A nanobody against a nucleotide pyrophosphohydrolase

The surface this nanobody covers is a patch of helix and loop on the nucleotide pyrophosphohydrolase of Reticulibacter mediterranei, where oily and aromatic side chains lie beside acidic ones. Nothing here is measured: the structures are computed, and every verdict on binding is drawn from them.

Target sequence: MEVSEMILMTRRVTRLFDKLVDEWQPSVMVTELVGEVGTLADSIMIREGHRPPRKSNDTIDLEDDVVDVLFMLIRIADHYDIDLEQAYKNMILETHEKLERRLHDRTVSKNGTSWQSS

Starting nanobody: QVQLVESGGGLVQAGGSLRLSCGASGTISSIYLMGWYRQASGKQRELVASIARDGFTNYADSVKGRFTISRDNAKNTVYLQMNSLKPEDTAVYYCKAGVARGPHLKSYWGQGTQVTVSS

This is the structural model for those sequences.
Amino acid sequence: MEVSEMILMTRRVTRLFDKLVDEWQPSVMVTELVGEVGTLADSIMIREGHRPPRKSNDTIDLEDDVVDVLFMLIRIADHYDIDLEQAYKNMILETHEKLERRLHDRTVSKNGTSWQSS
Amino acid sequence: QVQLVESGGGLVQAGGSLRLSCGASGTISSIYLMGWYRQASGKQRELVASIARDGFTNYADSVKGRFTISRDNAKNTVYLQMNSLKPEDTAVYYCKAGVARGPHLKSYWGQGTQVTVSS
């Protein structure tokens, strides 16, 4: 599935929600996002043994928790007309270049020290 | 989260009236349906009345003509006006809200309020 298809599918679902309830304002969107992140955090804490299991152990599904967070991020990006695919691409390419340069500089400086002062 | 608080229950003689209130708080812009359910001792919980965001109402046959559900949008409160009460209306009455949460539709319940109709 392409990112553009994921965004279009999300829009179809949100149009149905808008018929059912009033269109969400950004304050509602961010509150819902925080709630989904909280659910994901709780599920991870339980899986990693930092919290006791819930009474029903079959209610934890990290796949569902992750995509619920993604859904809310897509809704927020759409509200502000953020090109999510391009924004992510720009971020990851820049980060990759910076990391490669940092590792190259470390290799070049092995003759005397593990890093160079600026 | 949505929180629901019921009030207005109590003891009343047959033929009398009560008005139940259910106030909703929290992320209330996402409520698409509110309603009342009741559970008599030893019975299953049953729908009494519901009201959708667009104002469409639905009633159980046993209460049609006697009970009226209404909504105050400004207060996010739903009312159940119960007239011509009968002993068989004796039950714990629960408020329920249908709520859009993230990509999901969820139900929230109040704690319930006792209605007792004496003969």

Numbering runs sequentially along each chain, without an antibody scheme. At the start, the binder's CDR1 loop (around position 30) meets target Leu20 and Trp24, and CDR2 (around 53) meets target Val21 and Asp22. CDR3 (100 to 105) spans target Phe17, Leu20, Glu32, Asp68 and Phe71. All swaps are in the binder, and each mutant is built from and compared with the working design, the best so far.

1. What happens on changing isoleucine 31 to methionine, arginine 53 to tyrosine and arginine 101 to histidine? Prediction: binding diminishes sharply. The arginines form salt bridges with target Asp22 and Glu32, while Ile31 only grazes target Val21. The mutant cannot be placed reliably, perhaps because both charge pairs go at once.

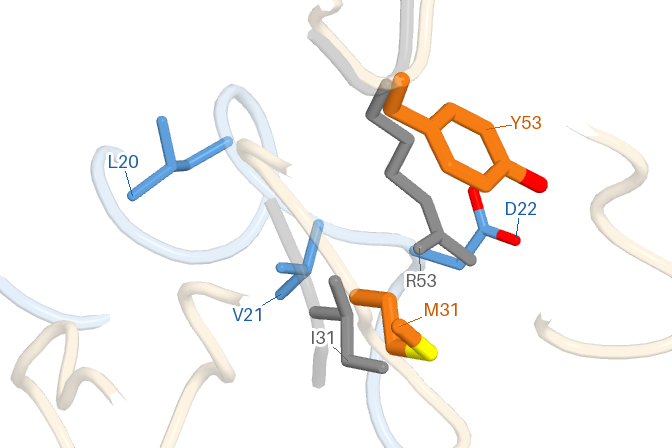
Tyr53 and Met31 laid onto the earlier pose near target Leu20, Val21 and Asp22, with old side chains gray, new ones orange and target residues blue. Each close-up shows one of several predicted models, with close polar atoms joined by dashes; the discussion ignores those that don't recur across predictions.

2. How about serine 29 to glycine, serine 30 to glycine and alanine 100 to valine? Prediction: a large boost to binding. Ser30's hydrogen bond and packing with target Trp24 go, but Gly29, replacing a loosely touching serine, bonds to Trp24 through its backbone. Ala100 reaches only target Phe17, whereas the bulkier Val100 also reaches Val21 and Trp24. Binder Ile28 now rests on target Val28 and Thr31. Flexible glycines may let CDR1 settle while valine fills an oily space, though the credit cannot be divided. This becomes the working design.

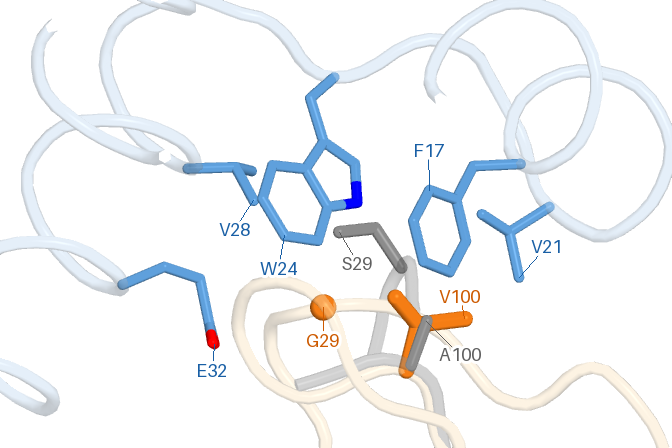
Val100 and Gly29 with target Phe17, Val21, Trp24, Val28 and Glu32.

3. What follows from arginine 53 to lysine, proline 103 to leucine and leucine 105 to phenylalanine? Prediction: these swaps greatly diminish binding. Pro103 normally lies against target Asp68 and Phe71, and Leu105 against target Phe17 and Leu20. No dependable complex emerges although charge and oiliness are preserved, suggesting that shape matters.

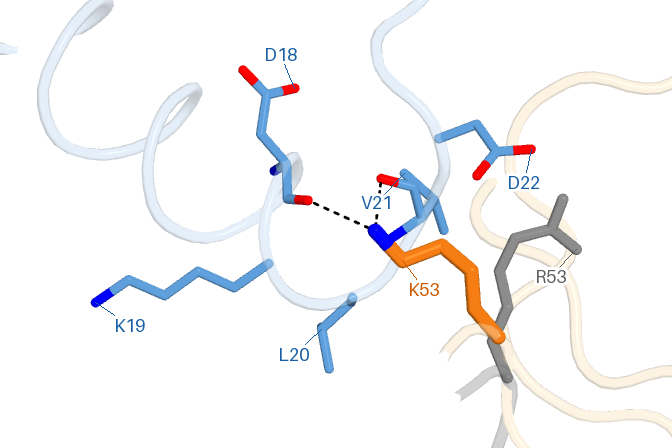
Lys53 with target Leu20, Val21 and Asp22.

4. Suppose we change isoleucine 28 to tyrosine, glycine 29 to valine and leucine 105 to tryptophan? Prediction: much diminished binding. All three add bulk where the binder already meets the target, at Val28 and Thr31, at Trp24, and at Phe17 and Leu20. Crowding is plausible, but the mutant's position is too uncertain to show it.

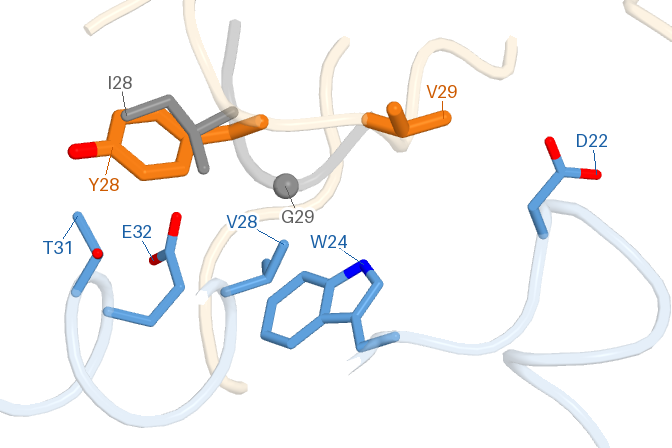
Tyr28 and Val29 with target Trp24, Val28, Thr31 and Glu32.

5. What of glycine 29 to asparagine, arginine 53 to tyrosine and serine 107 to aspartate? Prediction: binding diminishes. Asn29 keeps the backbone bond to target Trp24, packs on Trp24, Val28 and Glu32, and hydrogen-bonds to Glu32. Tyr53 stays on target Val21 but trades the Asp22 salt bridge for a hydrogen bond and packing. Position 107 makes no lasting contact either way. Binder Ile28 loses its packing, which may outweigh the additions.

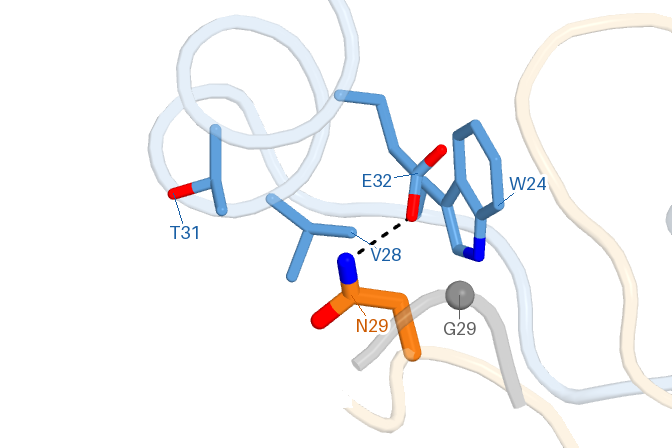
Asn29 with target Trp24, Val28, Thr31 and Glu32.

6. How does the binder take glycine 30 to aspartate, isoleucine 31 to leucine and leucine 105 to isoleucine? Prediction: binding is heavily diminished. Asp30 gains packing on target Val21 and Trp24 and a hydrogen bond to Trp24, and binder Pro103 picks up target Glu36. However, Ile28's packing and Gly29's bond disappear, Leu31 drifts off the target, and Ile105 keeps target Phe17 but loses Leu20. A side chain at 30 may displace its neighbors.

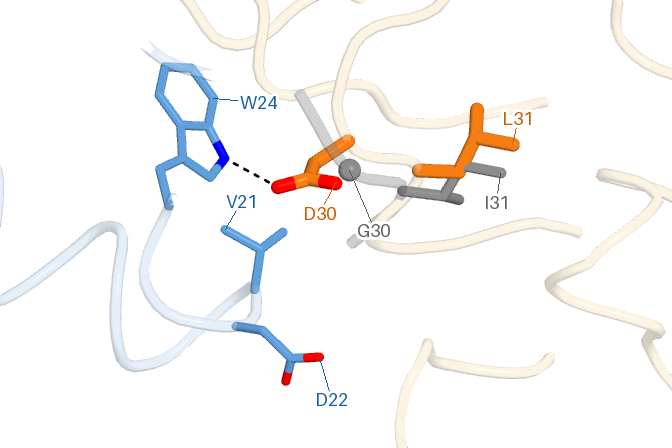
Asp30 and Leu31 with target Val21, Asp22 and Trp24.

7. And arginine 53 to aspartate, valine 100 to glutamine and proline 103 to arginine? Prediction: the trio diminishes binding severely, leaving no trustworthy pose. In the old arrangement, Asp53 would face the like charge of target Asp22, and polar Gln100 would sit among target Phe17, Val21 and Trp24. Arg103 would replace a compact ring against target Phe71.

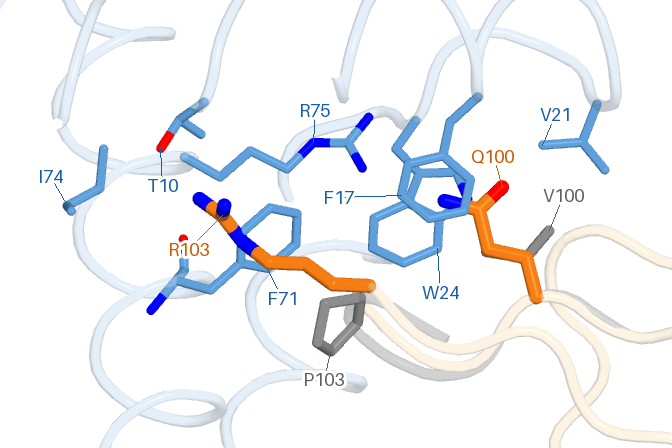
Arg103 and Gln100 laid onto the earlier pose near target Phe17, Val21, Trp24 and Phe71.

8. What comes of glycine 30 to tyrosine, isoleucine 31 to aspartate and histidine 104 to tryptophan? Prediction: binding diminishes steeply. Positions 30 and 31 only brush target Val21 beforehand, but His104 both packs on and hydrogen-bonds to target Asp68. Tryptophan may be too large for that role, though the mutant's contacts are unresolved.

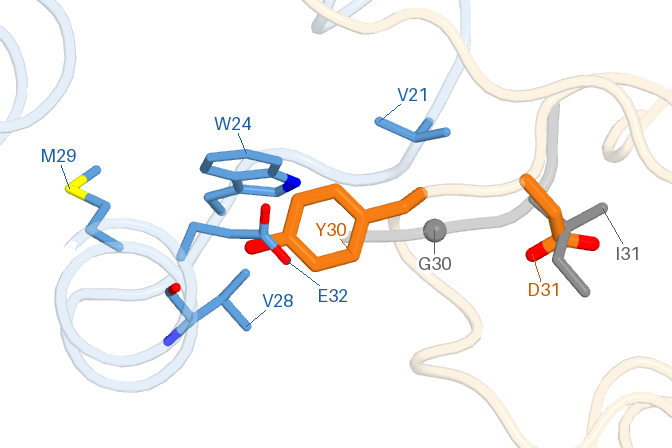
Tyr30 and Asp31 with target Val21, Trp24, Val28 and Glu32.

9. Where do arginine 53 to asparagine, arginine 101 to leucine and leucine 105 to isoleucine lead? Prediction: to far lower binding. Asn53 leaves target Val21 and Asp22 for a hydrogen bond to the Leu20 backbone. Leu101 cannot form a salt bridge and only skims target Glu32 and Glu36, while Ile105 hardly reaches target Phe17 and Leu20. A new backbone bond from binder Gly29 to target Glu32 apparently cannot compensate.

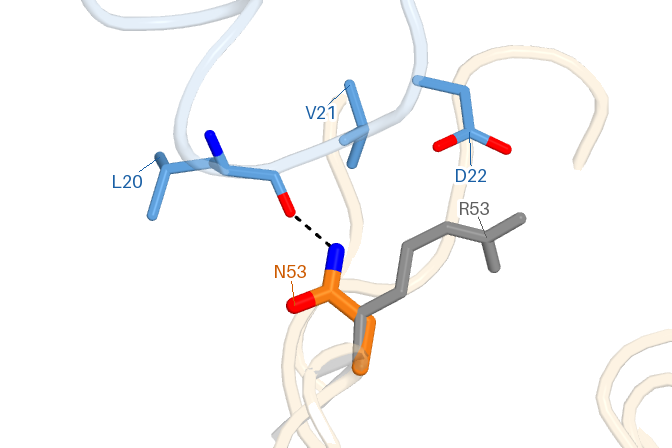
Asn53 with target Leu20, Val21 and Asp22.

10. What if we change glycine 29 to serine, proline 103 to tyrosine and leucine 105 to phenylalanine? Prediction: binding is strongly diminished, with no clear docking. Ser29 restores the starting residue, which lacked the backbone bond to target Trp24. The two aromatic rings may also overfill CDR3's seats on target Phe71 and Phe17.

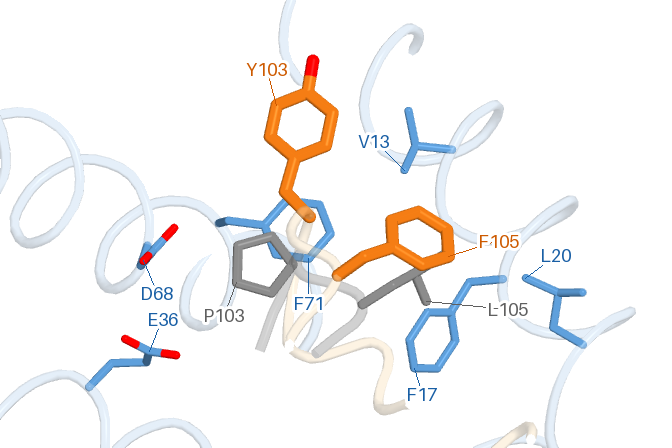
Tyr103 and Phe105 with target Phe17, Leu20, Asp68 and Phe71.

11. How do tyrosine 32 to aspartate, arginine 53 to valine and leucine 105 to isoleucine fare? Prediction: they diminish binding by a wide margin. Tyr32 and Leu105 both cover target Leu20, an unwelcoming neighbor for aspartate, and valine cannot pair with target Asp22 as Arg53 does. These reasons are tentative, since no firm placement is found.

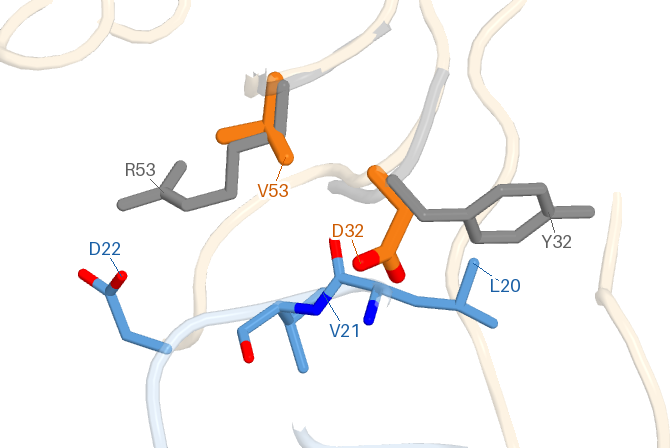
Val53 and Asp32 laid onto the earlier pose near target Leu20, Val21 and Asp22.

12. What about glycine 30 to isoleucine, valine 100 to glutamine and glycine 102 to isoleucine? Prediction: a large drop in binding, and an unsettled complex. Gly102 bonds to target Glu32 through its backbone, a close approach that a branched side chain could obstruct. Gln100 again brings an amide to valine's oily site, and Ile30 adds bulk near target Val21.

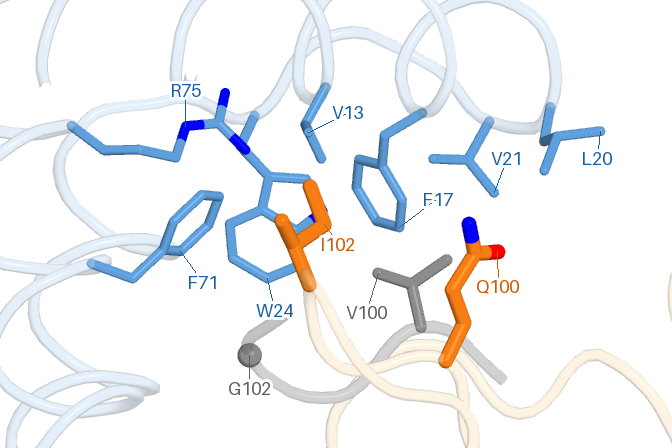
Ile102 and Gln100 with target Phe17, Val21, Trp24 and Phe71.

13. What do valine 100 to phenylalanine, proline 103 to arginine and histidine 104 to aspartate do? Prediction: they diminish binding drastically, and the pose becomes unreliable. Asp104 would turn a hydrogen bond with target Asp68 into repulsion. Phe100 may be too big for valine's space, and Arg103 removes proline's constraint on the loop.

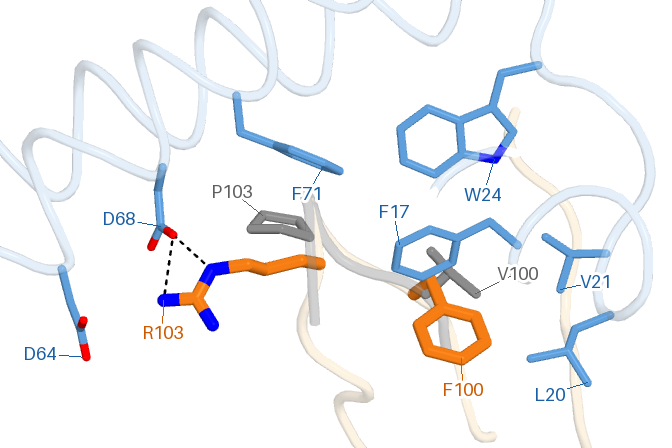
Phe100 and Arg103 with target Phe17, Trp24, Asp68 and Phe71.

14. How does CDR1 respond to isoleucine 28 to proline, glycine 29 to asparagine and isoleucine 31 to leucine? Prediction: binding is diminished. Pro28 gives up isoleucine's hold on target Val28 and Thr31. Asn29 retains the bond to target Trp24 and leans on Val28, while Leu31 still just grazes target Val21. As in mutant 5, asparagine's extra contact seems a poor substitute for packing at 28.

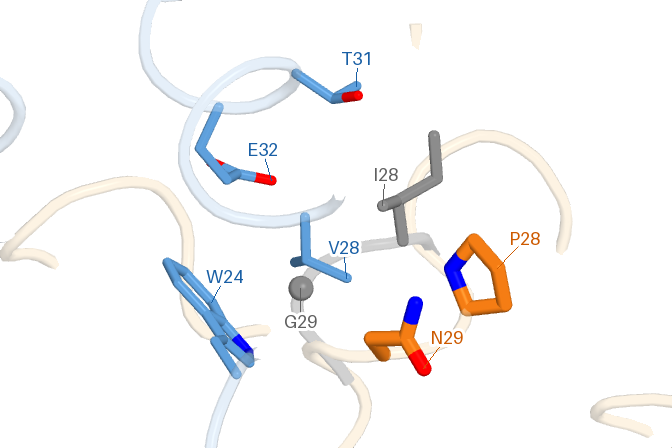
Asn29 and Pro28 with target Trp24, Val28, Thr31 and Glu32.

15. What results from arginine 53 to lysine, arginine 101 to tyrosine and glycine 102 to serine? Prediction: much weaker binding. Lysine keeps the charge facing target Asp22, but the other swaps alter both CDR3 residues that hold target Glu32. Even serine may crowd position 102, although no credible structure shows this.

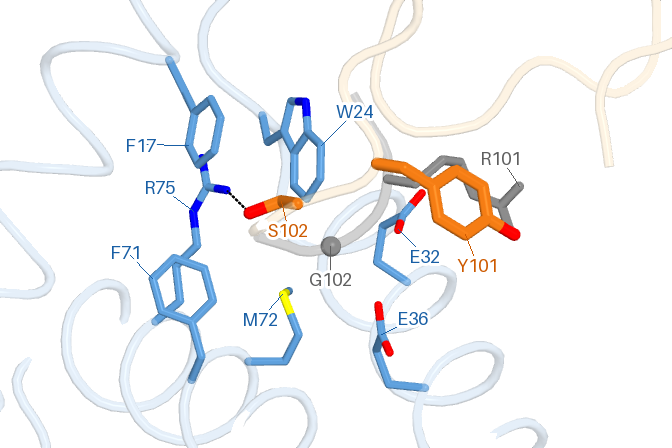
Ser102 and Tyr101 with target Trp24, Glu32, Glu36 and Phe71.

16. And if we change arginine 53 to threonine, arginine 101 to lysine and glycine 102 to leucine? Prediction: binding diminishes greatly, with no convincing fit. Lys101 could in principle still pair with target Glu32. Suspicion therefore falls on Leu102's bulk, or on Thr53 being too short to span target Val21 and Asp22.

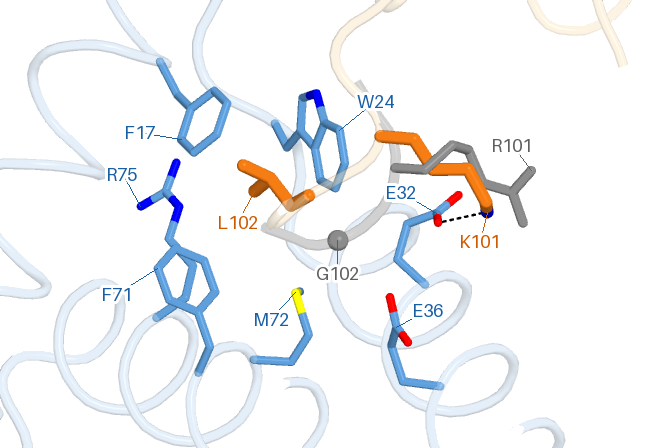
Leu102 and Lys101 with target Phe17, Glu32, Glu36 and Phe71.

17. What happens with isoleucine 28 to threonine, arginine 53 to histidine and phenylalanine 56 to serine? Prediction: the swaps boost binding. Thr28, branched like isoleucine, stays on target Val28 and Thr31. His53 keeps target Val21, adds Leu20 and hydrogen-bonds to Asp22 in place of the salt bridge, so a compact polar ring appears to suit this mixed surface. Position 56 has no stable contact before or after. Binder Gly29 gains a backbone bond to target Glu32 as Arg101's salt bridge lapses. No swap is isolated, and all three enter the working design.

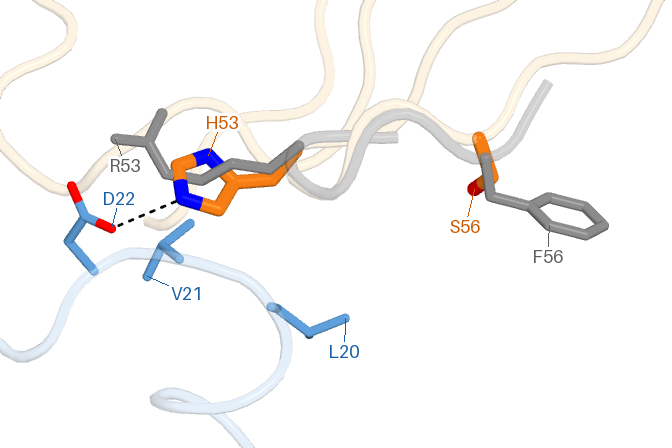
His53 and Ser56 with target Leu20, Val21 and Asp22.

18. What follows tyrosine 32 to serine, histidine 53 to serine and leucine 105 to methionine? Prediction: binding is diminished a great deal. Ser32 still touches target Leu20, but Ser53 exchanges histidine's contacts for a bond to the Leu20 backbone. Met105 loses target Phe17 and scarcely meets Leu20. Binder Thr28 gains a hydrogen bond to target Glu32 but leaves Val28. Thinner cover of the oily surface is the likely cost.

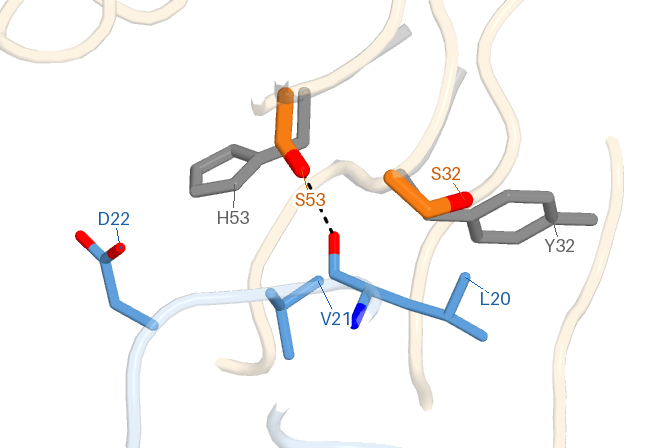
Ser53 and Ser32 with target Leu20, Val21 and Asp22.

19. What of isoleucine 31 to alanine, proline 103 to aspartate and leucine 105 to glutamine? Prediction: a steep decline in binding, with the binder's position left in doubt. Ala31 trims a marginal contact. More plausibly harmful, Asp103 brings negative charge to target Asp68, and Gln105 puts an amide on target Phe17 and Leu20.

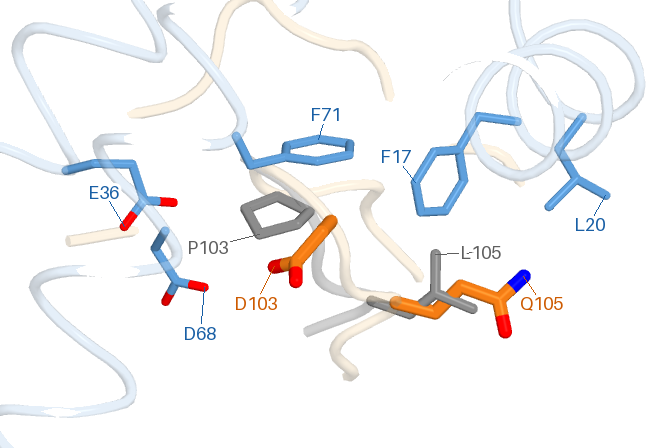
Asp103 and Gln105 with target Phe17, Leu20, Asp68 and Phe71.

The best design overall is mutant 17, which carries the swaps of mutant 2 along with its own. Its interface is modelled with confidence, and it is predicted to bind far better than the start.

Final nanobody: QVQLVESGGGLVQAGGSLRLSCGASGTTGGIYLMGWYRQASGKQRELVASIAHDGSTNYADSVKGRFTISRDNAKNTVYLQMNSLKPEDTAVYYCKAGVVRGPHLKSYWGQGTQVTVSS

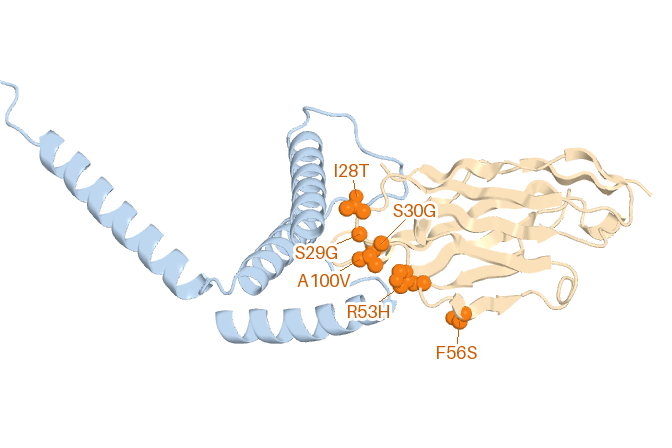
The final complex, with the target pale blue, the binder pale orange and side chains that differ from the start as orange spheres.

Because swaps always come in threes, the lessons for single positions are inferences. The predictions favor close coverage of the target's Phe17, Leu20, Val21 and Trp24, using medium-sized oily side chains at binder positions 100 (valine) and 105 (leucine), alongside Tyr32. They favor glycines at 29 and 30, with a branched residue at 28 resting on target Val28 and Thr31.

For the target's acids, the favored partners are hydrogen bonds: binder His53 to Asp22, His104 to Asp68, and the Gly29 and Gly102 backbones to Glu32, with Pro103 lying against target Asp68 and Phe71. The starting salt bridges appear dispensable, although every mutant replacing Arg101 fares badly. The predictions argue against adding side chains at the glycines, putting large rings or polar groups at 100 and 105, replacing Pro103, and placing aspartate opposite the target's acids.